Side-chain changes in a nanobody designed against glutaredoxin 1

The target was glutaredoxin 1 from Conidiobolus coronatus.

Target sequence: MTNVKEIIEQNIDGNTLMIFSKSYCPYCKRAKAAADKLGQAYRAIELDEVDDGAEIQDELEKKTGQRSVPNIFIKGTHVGGCDDFLSKIDNGTVQKLLA

Starting nanobody, numbered sequentially along the chain: EVQLVESGGGLVQTGGSLRLSCTASGSISSLNFMGWYRQVPGTQYELVAGIFSDGYIDYEDSVKGRFTISRDNAKNTLYLQMNSLKPEDTGMYYCAGLYPDESHLSWGQGTQVTVSS

Folding the sequences together gives this model.
């Protein structure tokens, strides 16, 4: 049986910018576009396209208090959703985390 | 949950134009997002063009400069003007919308666009 907690931690720790996403989510696409504008590489997991997606989403909620996508981490720090990510780009917080 | 009805699809020659319309059952001014998705059978849904309540507009790269999304709040209608159509634009086009308090998109039934050479 796959350990979704380990999957989450490996992706968060293994990627500077990690986005848990759903393929048709317009806010997920907007967050990815913002990362592209920063020139920042990211990893995304499309929860609607993987077998463990529902379990991963449940475990992310336990870990962070956030069930919604996009669910975004930078260098292990939970950033939040799309609005959080955009706001923190505007105020320089994302840039500090990436530094 | 908003109900959405698309129209304006059809068969058109390469280089032609179509204008899609999406009429909503309620006021579209209160939606966080409205957009057009397309699907070729056996593929994923692709966001073609979207408009967010804060005025941000998103276009898929392959349609930039050819497609224009717009809203008419008085008519509760979203439009997609499609110019310089190519065979690869062929697919079923869906209108979708999202209220601030909802977690999932409301989808229309779709309108077929077929671009012949």
């Amino acid at each position: 049986m796959t350990n979704v907690k380990e999957i989450i931690e490996q992706n968060i720790d293994g990627n500077t910018l990690m986005i848990f996403s759903k393929s048709y989510c317009p806010y997920c696409k907007r967050a990815k576009a913002a990362a592209d504008k920063l020139g920042q590489a990211y990893r995304a997991i499309e929860l609607d396209e993987v077998d463990d997606g529902a379990e991963i989403q449940d475990e992310l909620e336990k870990k962070t208090g956030q069930r919604s996508v996009p669910n975004i981490f930078i260098k292990g720090t939970h950033v939040g959703g799309c609005d959080d990510f955009l706001s923190k780009i505007d105020n320089g917080t994302v840039q500090k985390l990436l530094a | 949950e908003v109900q959405l009805v698309e129209s304006g699809g059809g068969l058109v020659q390469t280089g032609g134009s179509l204008r899609l319309s999406c009429t909503a059952s309620g006021s579209i001014s209160s939606l966080n997002f409205m957009g057009w998705y397309r699907q070729v059978p056996g593929t994923q849904y692709e966001l073609v063009a979207g408009i967010f309540s804060d005025g941000y507009i998103d276009y898929e790269d392959s349609v930039k400069g050819r497609f224009t999304i717009s809203r008419d709040n008085a008519k509760n209608t979203l439009y997609l003007q499609m110019n310089s159509l190519k065979p690869e634009d062929t697919g079923m086009y869906y209108c979708a919308g999202l209220y601030p308090d909802e977690s999932h998109l409301s989808w229309g039934q779709g309108t077929q666009v077929t671009v012949s050479s």

All structures and binding outcomes here were computed predictions, with no experimental measurement behind them.

1. The design carrying Asn32Tyr, Phe33Tyr, Phe52Tyr and Tyr56Glu was predicted to be a far worse binder than the starting nanobody, which remained the running best. Originally, the binder's Phe33 in CDR1 and Phe52 in CDR2 both lay against target Pro26. Phe52 also met target Tyr27 and Arg30, while binder Tyr56 rested on that arginine and Asn32 grazed Tyr27. The variant could not be placed reliably on the target, and no single change could be blamed.

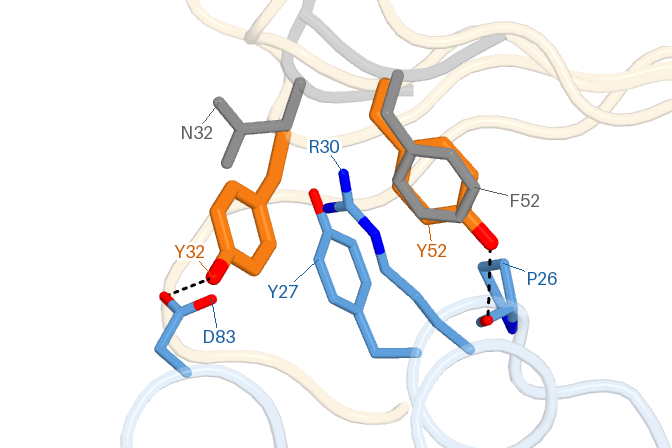
Phe52Tyr and Asn32Tyr, with old side chains in gray, new ones in orange, and target Pro26, Tyr27, Arg30 and Asp83 in blue. Only one of the repeated predictions is pictured each time, with dashes for its possible hydrogen bonds; a bond that most other predictions lack is treated as absent in the text.

2. Next to the running best, the design with Phe52Ile and Asp58Leu was predicted to bind worse. Ile52 still met target Tyr27 and Arg30 but no longer reached Pro26. Leu58 exchanged a salt bridge to target Lys29 for nonpolar contact with Lys29 and Pro26. A branched side chain may have covered this patch less well than a flat ring, although the effects of the two changes were not separated.

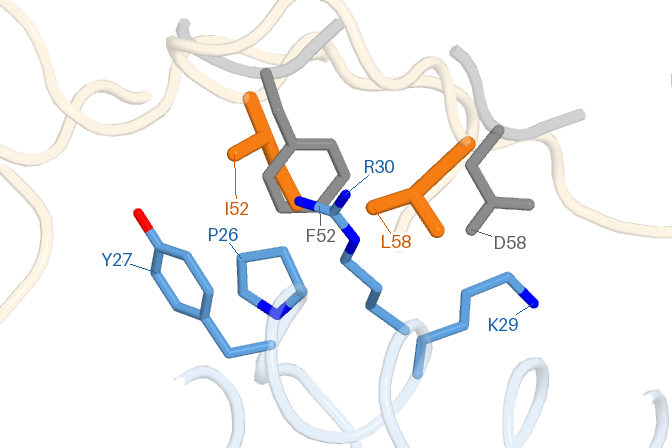
Phe52Ile and Asp58Leu beside target Pro26, Tyr27, Lys29 and Arg30.

3. The computed affinity of the Phe52Ala design, set against the running best, came out far behind. A methyl group replaced the ring that had spanned target Pro26, Tyr27 and Arg30, and no dependable complex emerged. Since this change was made alone, it suggested that the broad nonpolar face of Phe52 was a main support of the interface.

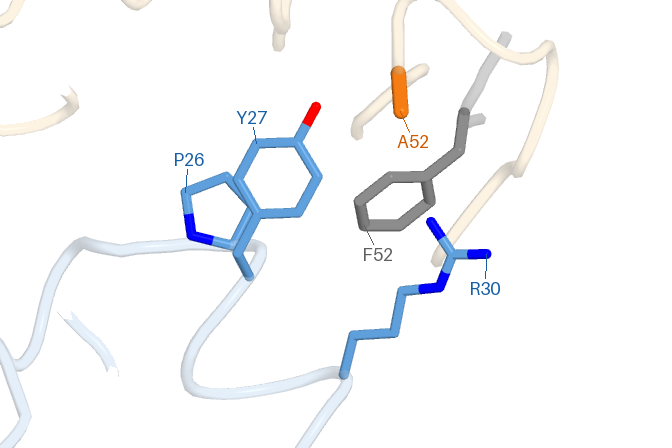
Phe52Ala with target Pro26, Tyr27 and Arg30.

4. Relative to the running best, Phe52Met with Tyr56Asp made the nanobody a much poorer binder in the prediction. Both rings that had lain against target Arg30 were gone, and the variant's position was uncertain. Methionine is nonpolar and aspartate can pair with arginine, but together these properties apparently could not substitute for two aromatic surfaces.

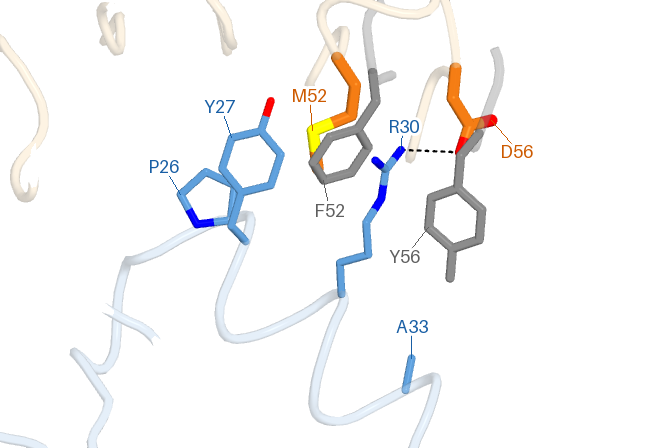
Phe52Met and Tyr56Asp near target Pro26, Tyr27, Arg30 and Ala33.

5. Phe33Ala gave what was expected to be a far worse binder than the running best. The phenylalanine had rested on target Pro26, and without it the nanobody had no convincing placement. Proline rings often sit favorably against aromatic faces, and the loss of such a pairing was a plausible cause.

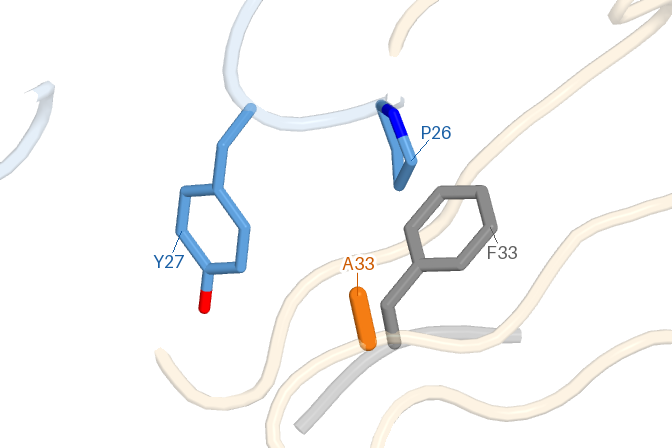
Phe33Ala beside target Pro26 and Tyr27.

6. Compared with the running best, the design combining Phe52Arg, Asp54Glu, Tyr56Leu and Asp58Ala was modelled as binding far worse. The original CDR2 had offered two rings along with salt bridges from Asp54 to target Arg30 and from Asp58 to target Lys29. The new contacts could not be established. Bringing an arginine toward this basic patch while removing the rings and one carboxylate probably suited it poorly.

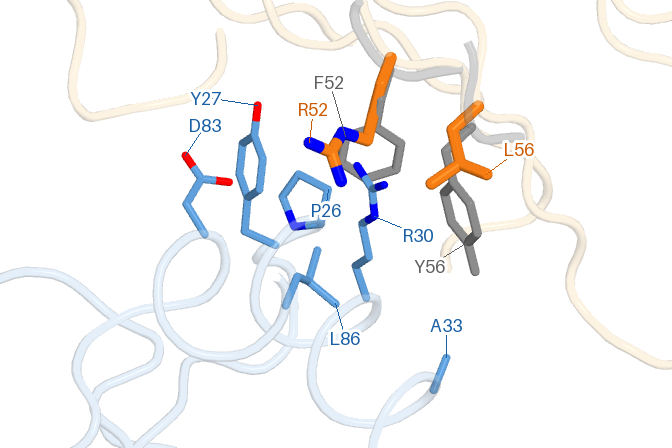
Phe52Arg and Tyr56Leu laid onto the earlier design's pose, with target Pro26, Tyr27, Arg30, Ala33, Asp83 and Leu86.

7. In predicted affinity, the design with Asn32Asp and Leu98Pro came out about even with the running best. Asp32 formed a hydrogen bond to target Tyr27, which the asparagine had only brushed, while Pro98 in CDR3 gave up the leucine's contact with the same tyrosine. A gain and a loss may have cancelled, or neither may have mattered much. The changes were not kept.

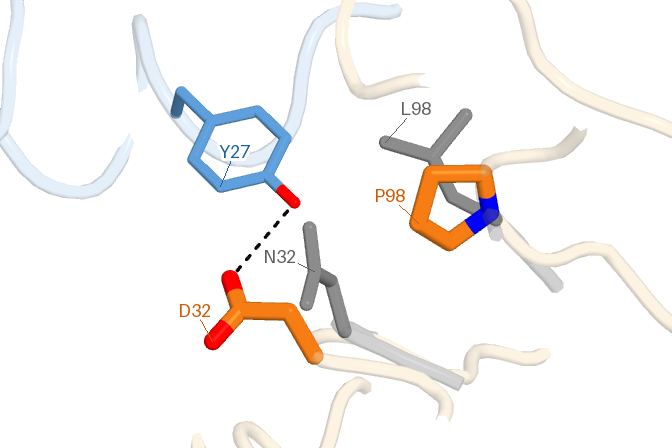
Asn32Asp and Leu98Pro with target Tyr27.

8. Together, Phe33Tyr, Asp54Glu, Tyr56His and Tyr59Arg made the nanobody a far poorer predicted binder than the running best. Tyr33 stayed on target Pro26, and Glu54 and His56 stayed on target Arg30, while Arg59 lost a marginal contact with target Lys29. Elsewhere, binder Tyr37 lost its packing on target Tyr24 and its hydrogen bond to that residue's backbone, although binder Leu105 now reached Tyr24. The salt bridge from binder Asp58 to Lys29 also disappeared. Changes that largely preserved their own contacts thus seemed to have disturbed others.

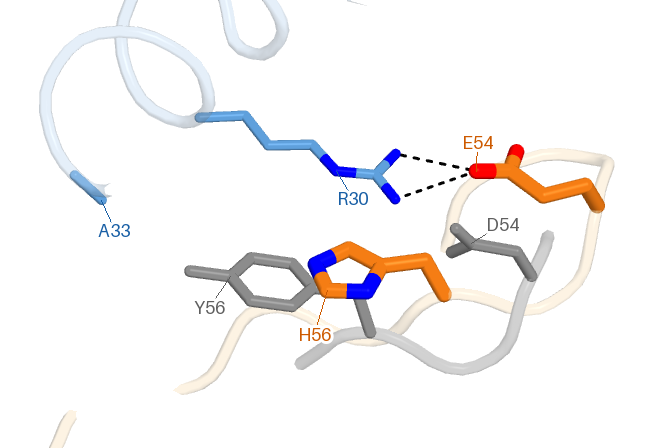
Tyr56His and Asp54Glu near target Arg30 and Ala33.

9. The prediction for Phe33Leu with Tyr56Arg was a much worse binder than the running best. The rings on target Pro26 and Arg30 were both replaced, and no trustworthy bound arrangement was found. Leucine lacked a flat face for the proline, and the new arginine may have been repelled by Arg30, so either change could have contributed.

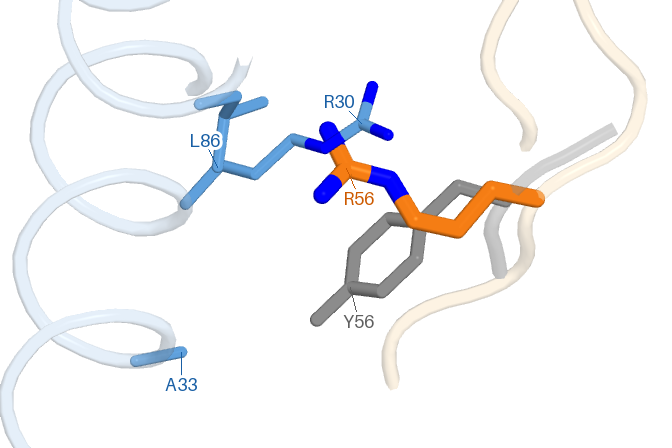
Tyr56Arg superimposed on the earlier design's pose, with target Arg30, Ala33 and Leu86.

10. Next to the running best, the Asp54Gly design was predicted to bind far worse. The aspartate had formed a salt bridge with target Arg30, whereas glycine made no lasting contact with the target. This lone change pointed to the charge pair as an important interaction, though glycine may also have loosened the CDR2 loop.

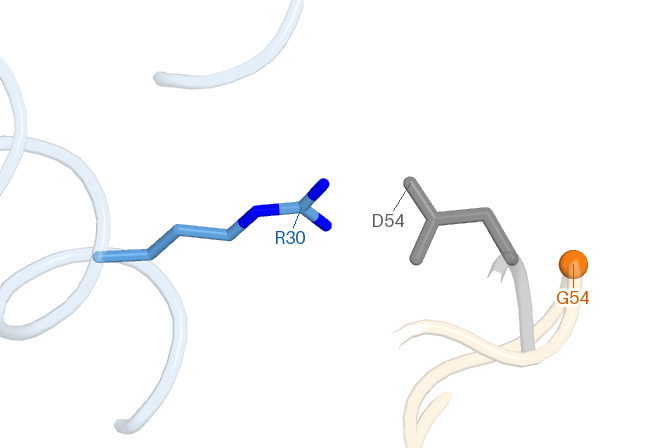
Asp54Gly beside target Arg30.

11. The modelled affinity of the design with Phe33Leu, Phe52Trp, Tyr56Thr and Leu105Ile fell far behind that of the running best. The binder's Phe33, Phe52 and Leu105 had all touched target Pro26, and Tyr56 had touched target Arg30. Reshaping so much of the proline's surroundings may have spoiled the fit, but the complex was too uncertain to show how.

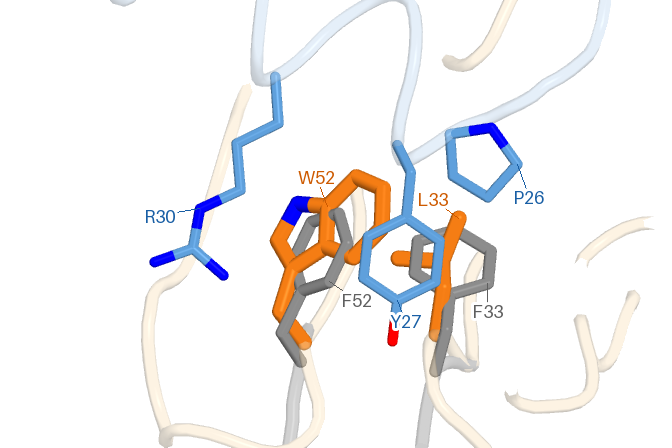
Phe52Trp and Phe33Leu laid onto the earlier design's pose, with target Pro26, Tyr27 and Arg30.

12. Relative to the running best, Tyr56Ile made the nanobody a poorer predicted binder. Isoleucine still lay against target Arg30, and new packing appeared between binder Asn32 and target Tyr27 and between binder Leu105 and target Tyr24. These contacts did not explain the decline. An aromatic face may have suited the arginine's planar, charged end better than an aliphatic group did.

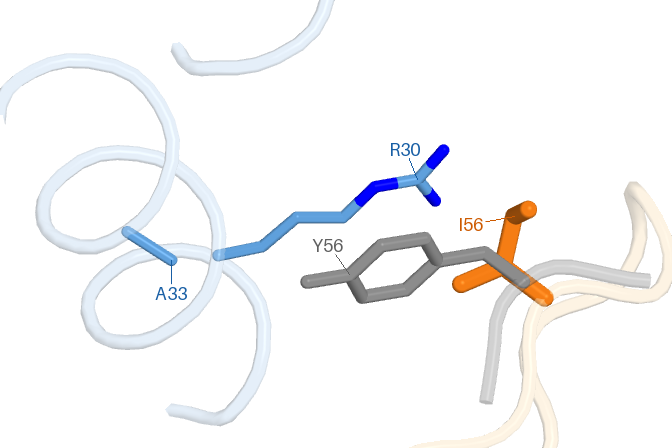
Tyr56Ile with target Arg30 and Ala33.

13. Tyr56Phe yielded a design predicted to be a worse binder than the running best. The ring remained on target Arg30, so the contacts offered no clear reason. Only the hydroxyl had been removed, which suggested that aromatic character was not enough and that the tyrosine's polar tip also contributed.

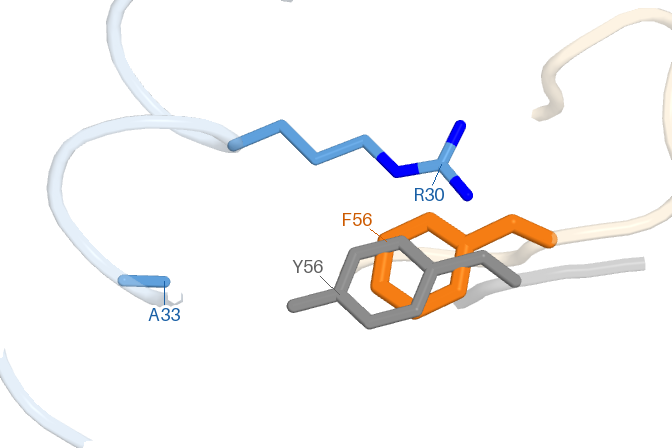
Tyr56Phe beside target Arg30 and Ala33.

14. Beside the running best, the Tyr56Asn design was expected to bind worse. Asparagine also kept the contact with target Arg30, offering a polar group without a ring. Taken with the isoleucine and phenylalanine results, this implied that position 56 favored tyrosine's combination of ring and hydroxyl over mere contact with the arginine.

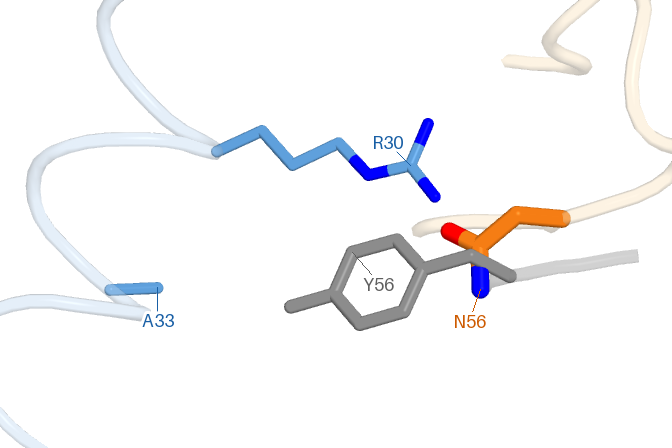
Tyr56Asn near target Arg30 and Ala33.

15. The computed affinity of the Asp54Glu design came out behind that of the running best. Glutamate preserved the salt bridge to target Arg30, and binder Leu105 gained contact with target Tyr24, so no lost interaction accounted for the result. The extra methylene may have given the charge pair a less favorable geometry or added flexibility that had to be restrained.

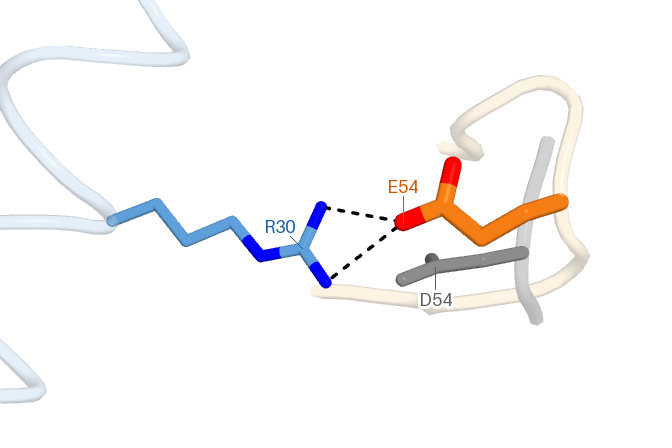
Asp54Glu with target Arg30.

16. Relative to the running best, Ser103Glu made the nanobody a better predicted binder. The serine in CDR3 had no persistent partner on the target, whereas glutamate formed a salt bridge with target Arg67. The longer, negatively charged side chain apparently recruited this loop residue without costing an existing contact. This design became the running best.

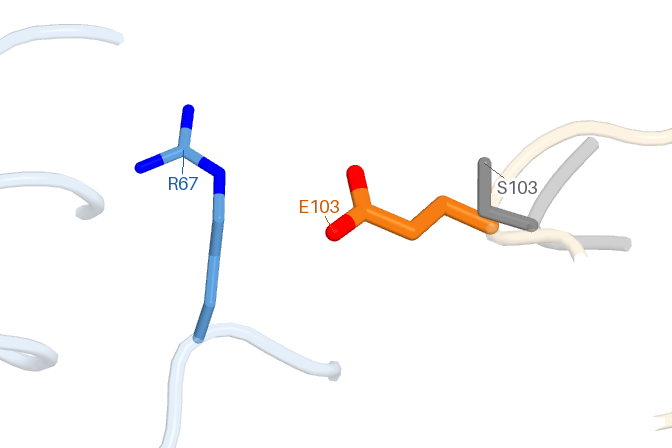
Ser103Glu beside target Arg67.

17. Adding Asp58Leu and Asp101Gly gave a design predicted to be a better binder than the running best. Leu58 traded the salt bridge with target Lys29 for packing against Lys29 and Arg30, whose long side chains offer nonpolar surface as well as charge. Binder Gln44 gained packing on target Glu49. Position 101 had no stable target contact before or after, though glycine could have altered the CDR3 loop. Neither change could be credited alone, and both were carried forward with Glu103.

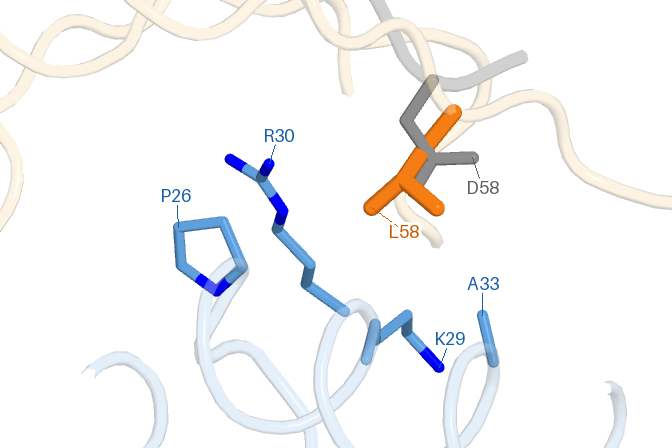
Asp58Leu with target Pro26, Lys29, Arg30 and Ala33.

18. Next to the running best, the design with Phe33Leu, Phe52Arg, Tyr56Phe and Leu105Asp was modelled as binding far worse. It lost both rings on target Pro26 and the hydroxyl of the ring on target Arg30, and it put a charge where Leu105 had been grazing target Tyr24. No reliable complex resulted, in keeping with the earlier sensitivity of positions 33 and 52, and the changes were dropped.

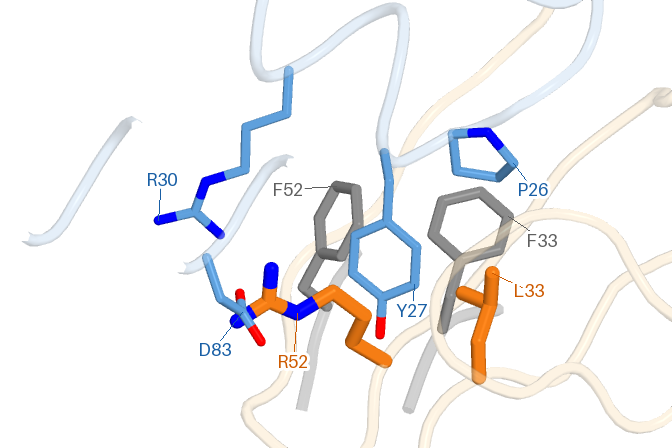
Phe52Arg and Phe33Leu near target Pro26, Tyr27, Arg30 and Asp83.

19. The predicted affinity of the design with Ile57Thr, Leu98Ala, Tyr99Asn and Glu102Asp, set against the running best, came out ahead. Where Leu98 had leaned on target Tyr27, the backbone of Ala98 now formed a hydrogen bond to it. Asn99 lightly touched that tyrosine, while positions 57 and 102 still had no steady partner. Binder Asn32 gained a hydrogen bond and packing with Tyr27, and binder Phe33 reached it too, although Gln44 and Leu58 lost their recently gained packing. The smaller residue at 98 may have let Tyr27 settle between CDR1 and CDR3, but no variant isolated that change. All four were kept.

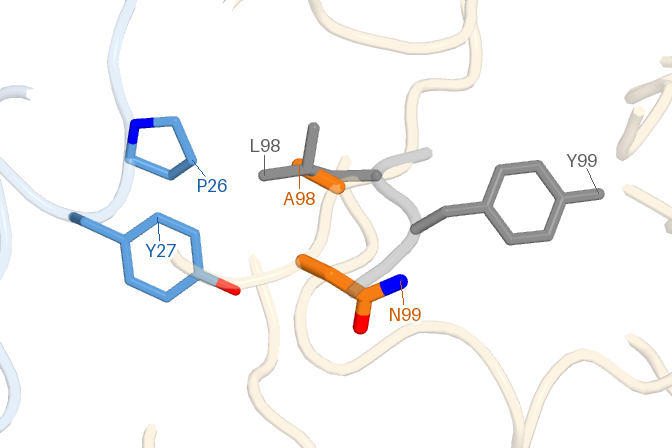
Leu98Ala and Tyr99Asn beside target Pro26 and Tyr27.

Design 19 was the best overall, with a confidently modelled interface and predicted binding far better than that of the starting nanobody. It carried Ile57Thr, Asp58Leu, Leu98Ala, Tyr99Asn, Asp101Gly, Glu102Asp and Ser103Glu.

Final sequence: EVQLVESGGGLVQTGGSLRLSCTASGSISSLNFMGWYRQVPGTQYELVAGIFSDGYTLYEDSVKGRFTISRDNAKNTLYLQMNSLKPEDTGMYYCAGANPGDEHLSWGQGTQVTVSS

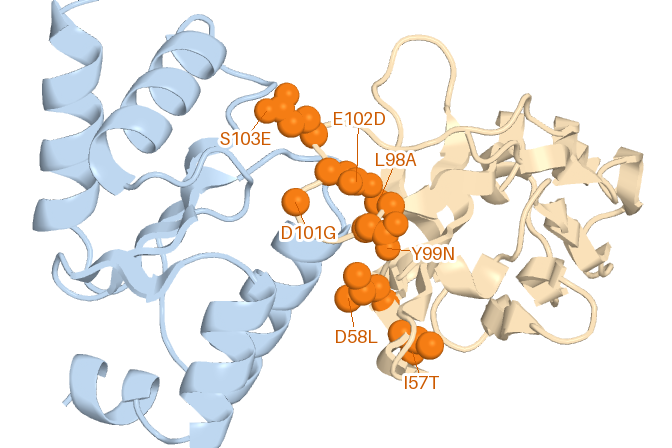
The whole final complex, with the target in pale blue, the binder in pale orange and side chains that differ from the start as orange spheres.

The predictions favored a binder that met target Pro26, Tyr27 and Arg30 with aromatic rings: phenylalanines at 33 and 52 against the proline and tyrosine, and Phe52 with a tyrosine at 56 against the arginine. They also favored acidic partners for two target arginines, a short aspartate at 54 for Arg30 and a glutamate at 103 for Arg67. Framework residues Tyr37 and Leu47 of the binder contacted target Tyr24 and Lys29, respectively, but were never varied.

Around this core there was more freedom. The best design held target Tyr27 through hydrogen bonds from binder Asn32 and the backbone of Ala98, with Pro100 alongside, and it did without a salt bridge from position 58 to target Lys29. These features arose from grouped changes, so their separate worth remained unknown. The predictions argued against removing the ring at 33 or 52, removing or lengthening the acidic side chain at 54, and replacing Tyr56, even with phenylalanine. Every predicted gain left those four residues intact and included a change in CDR3.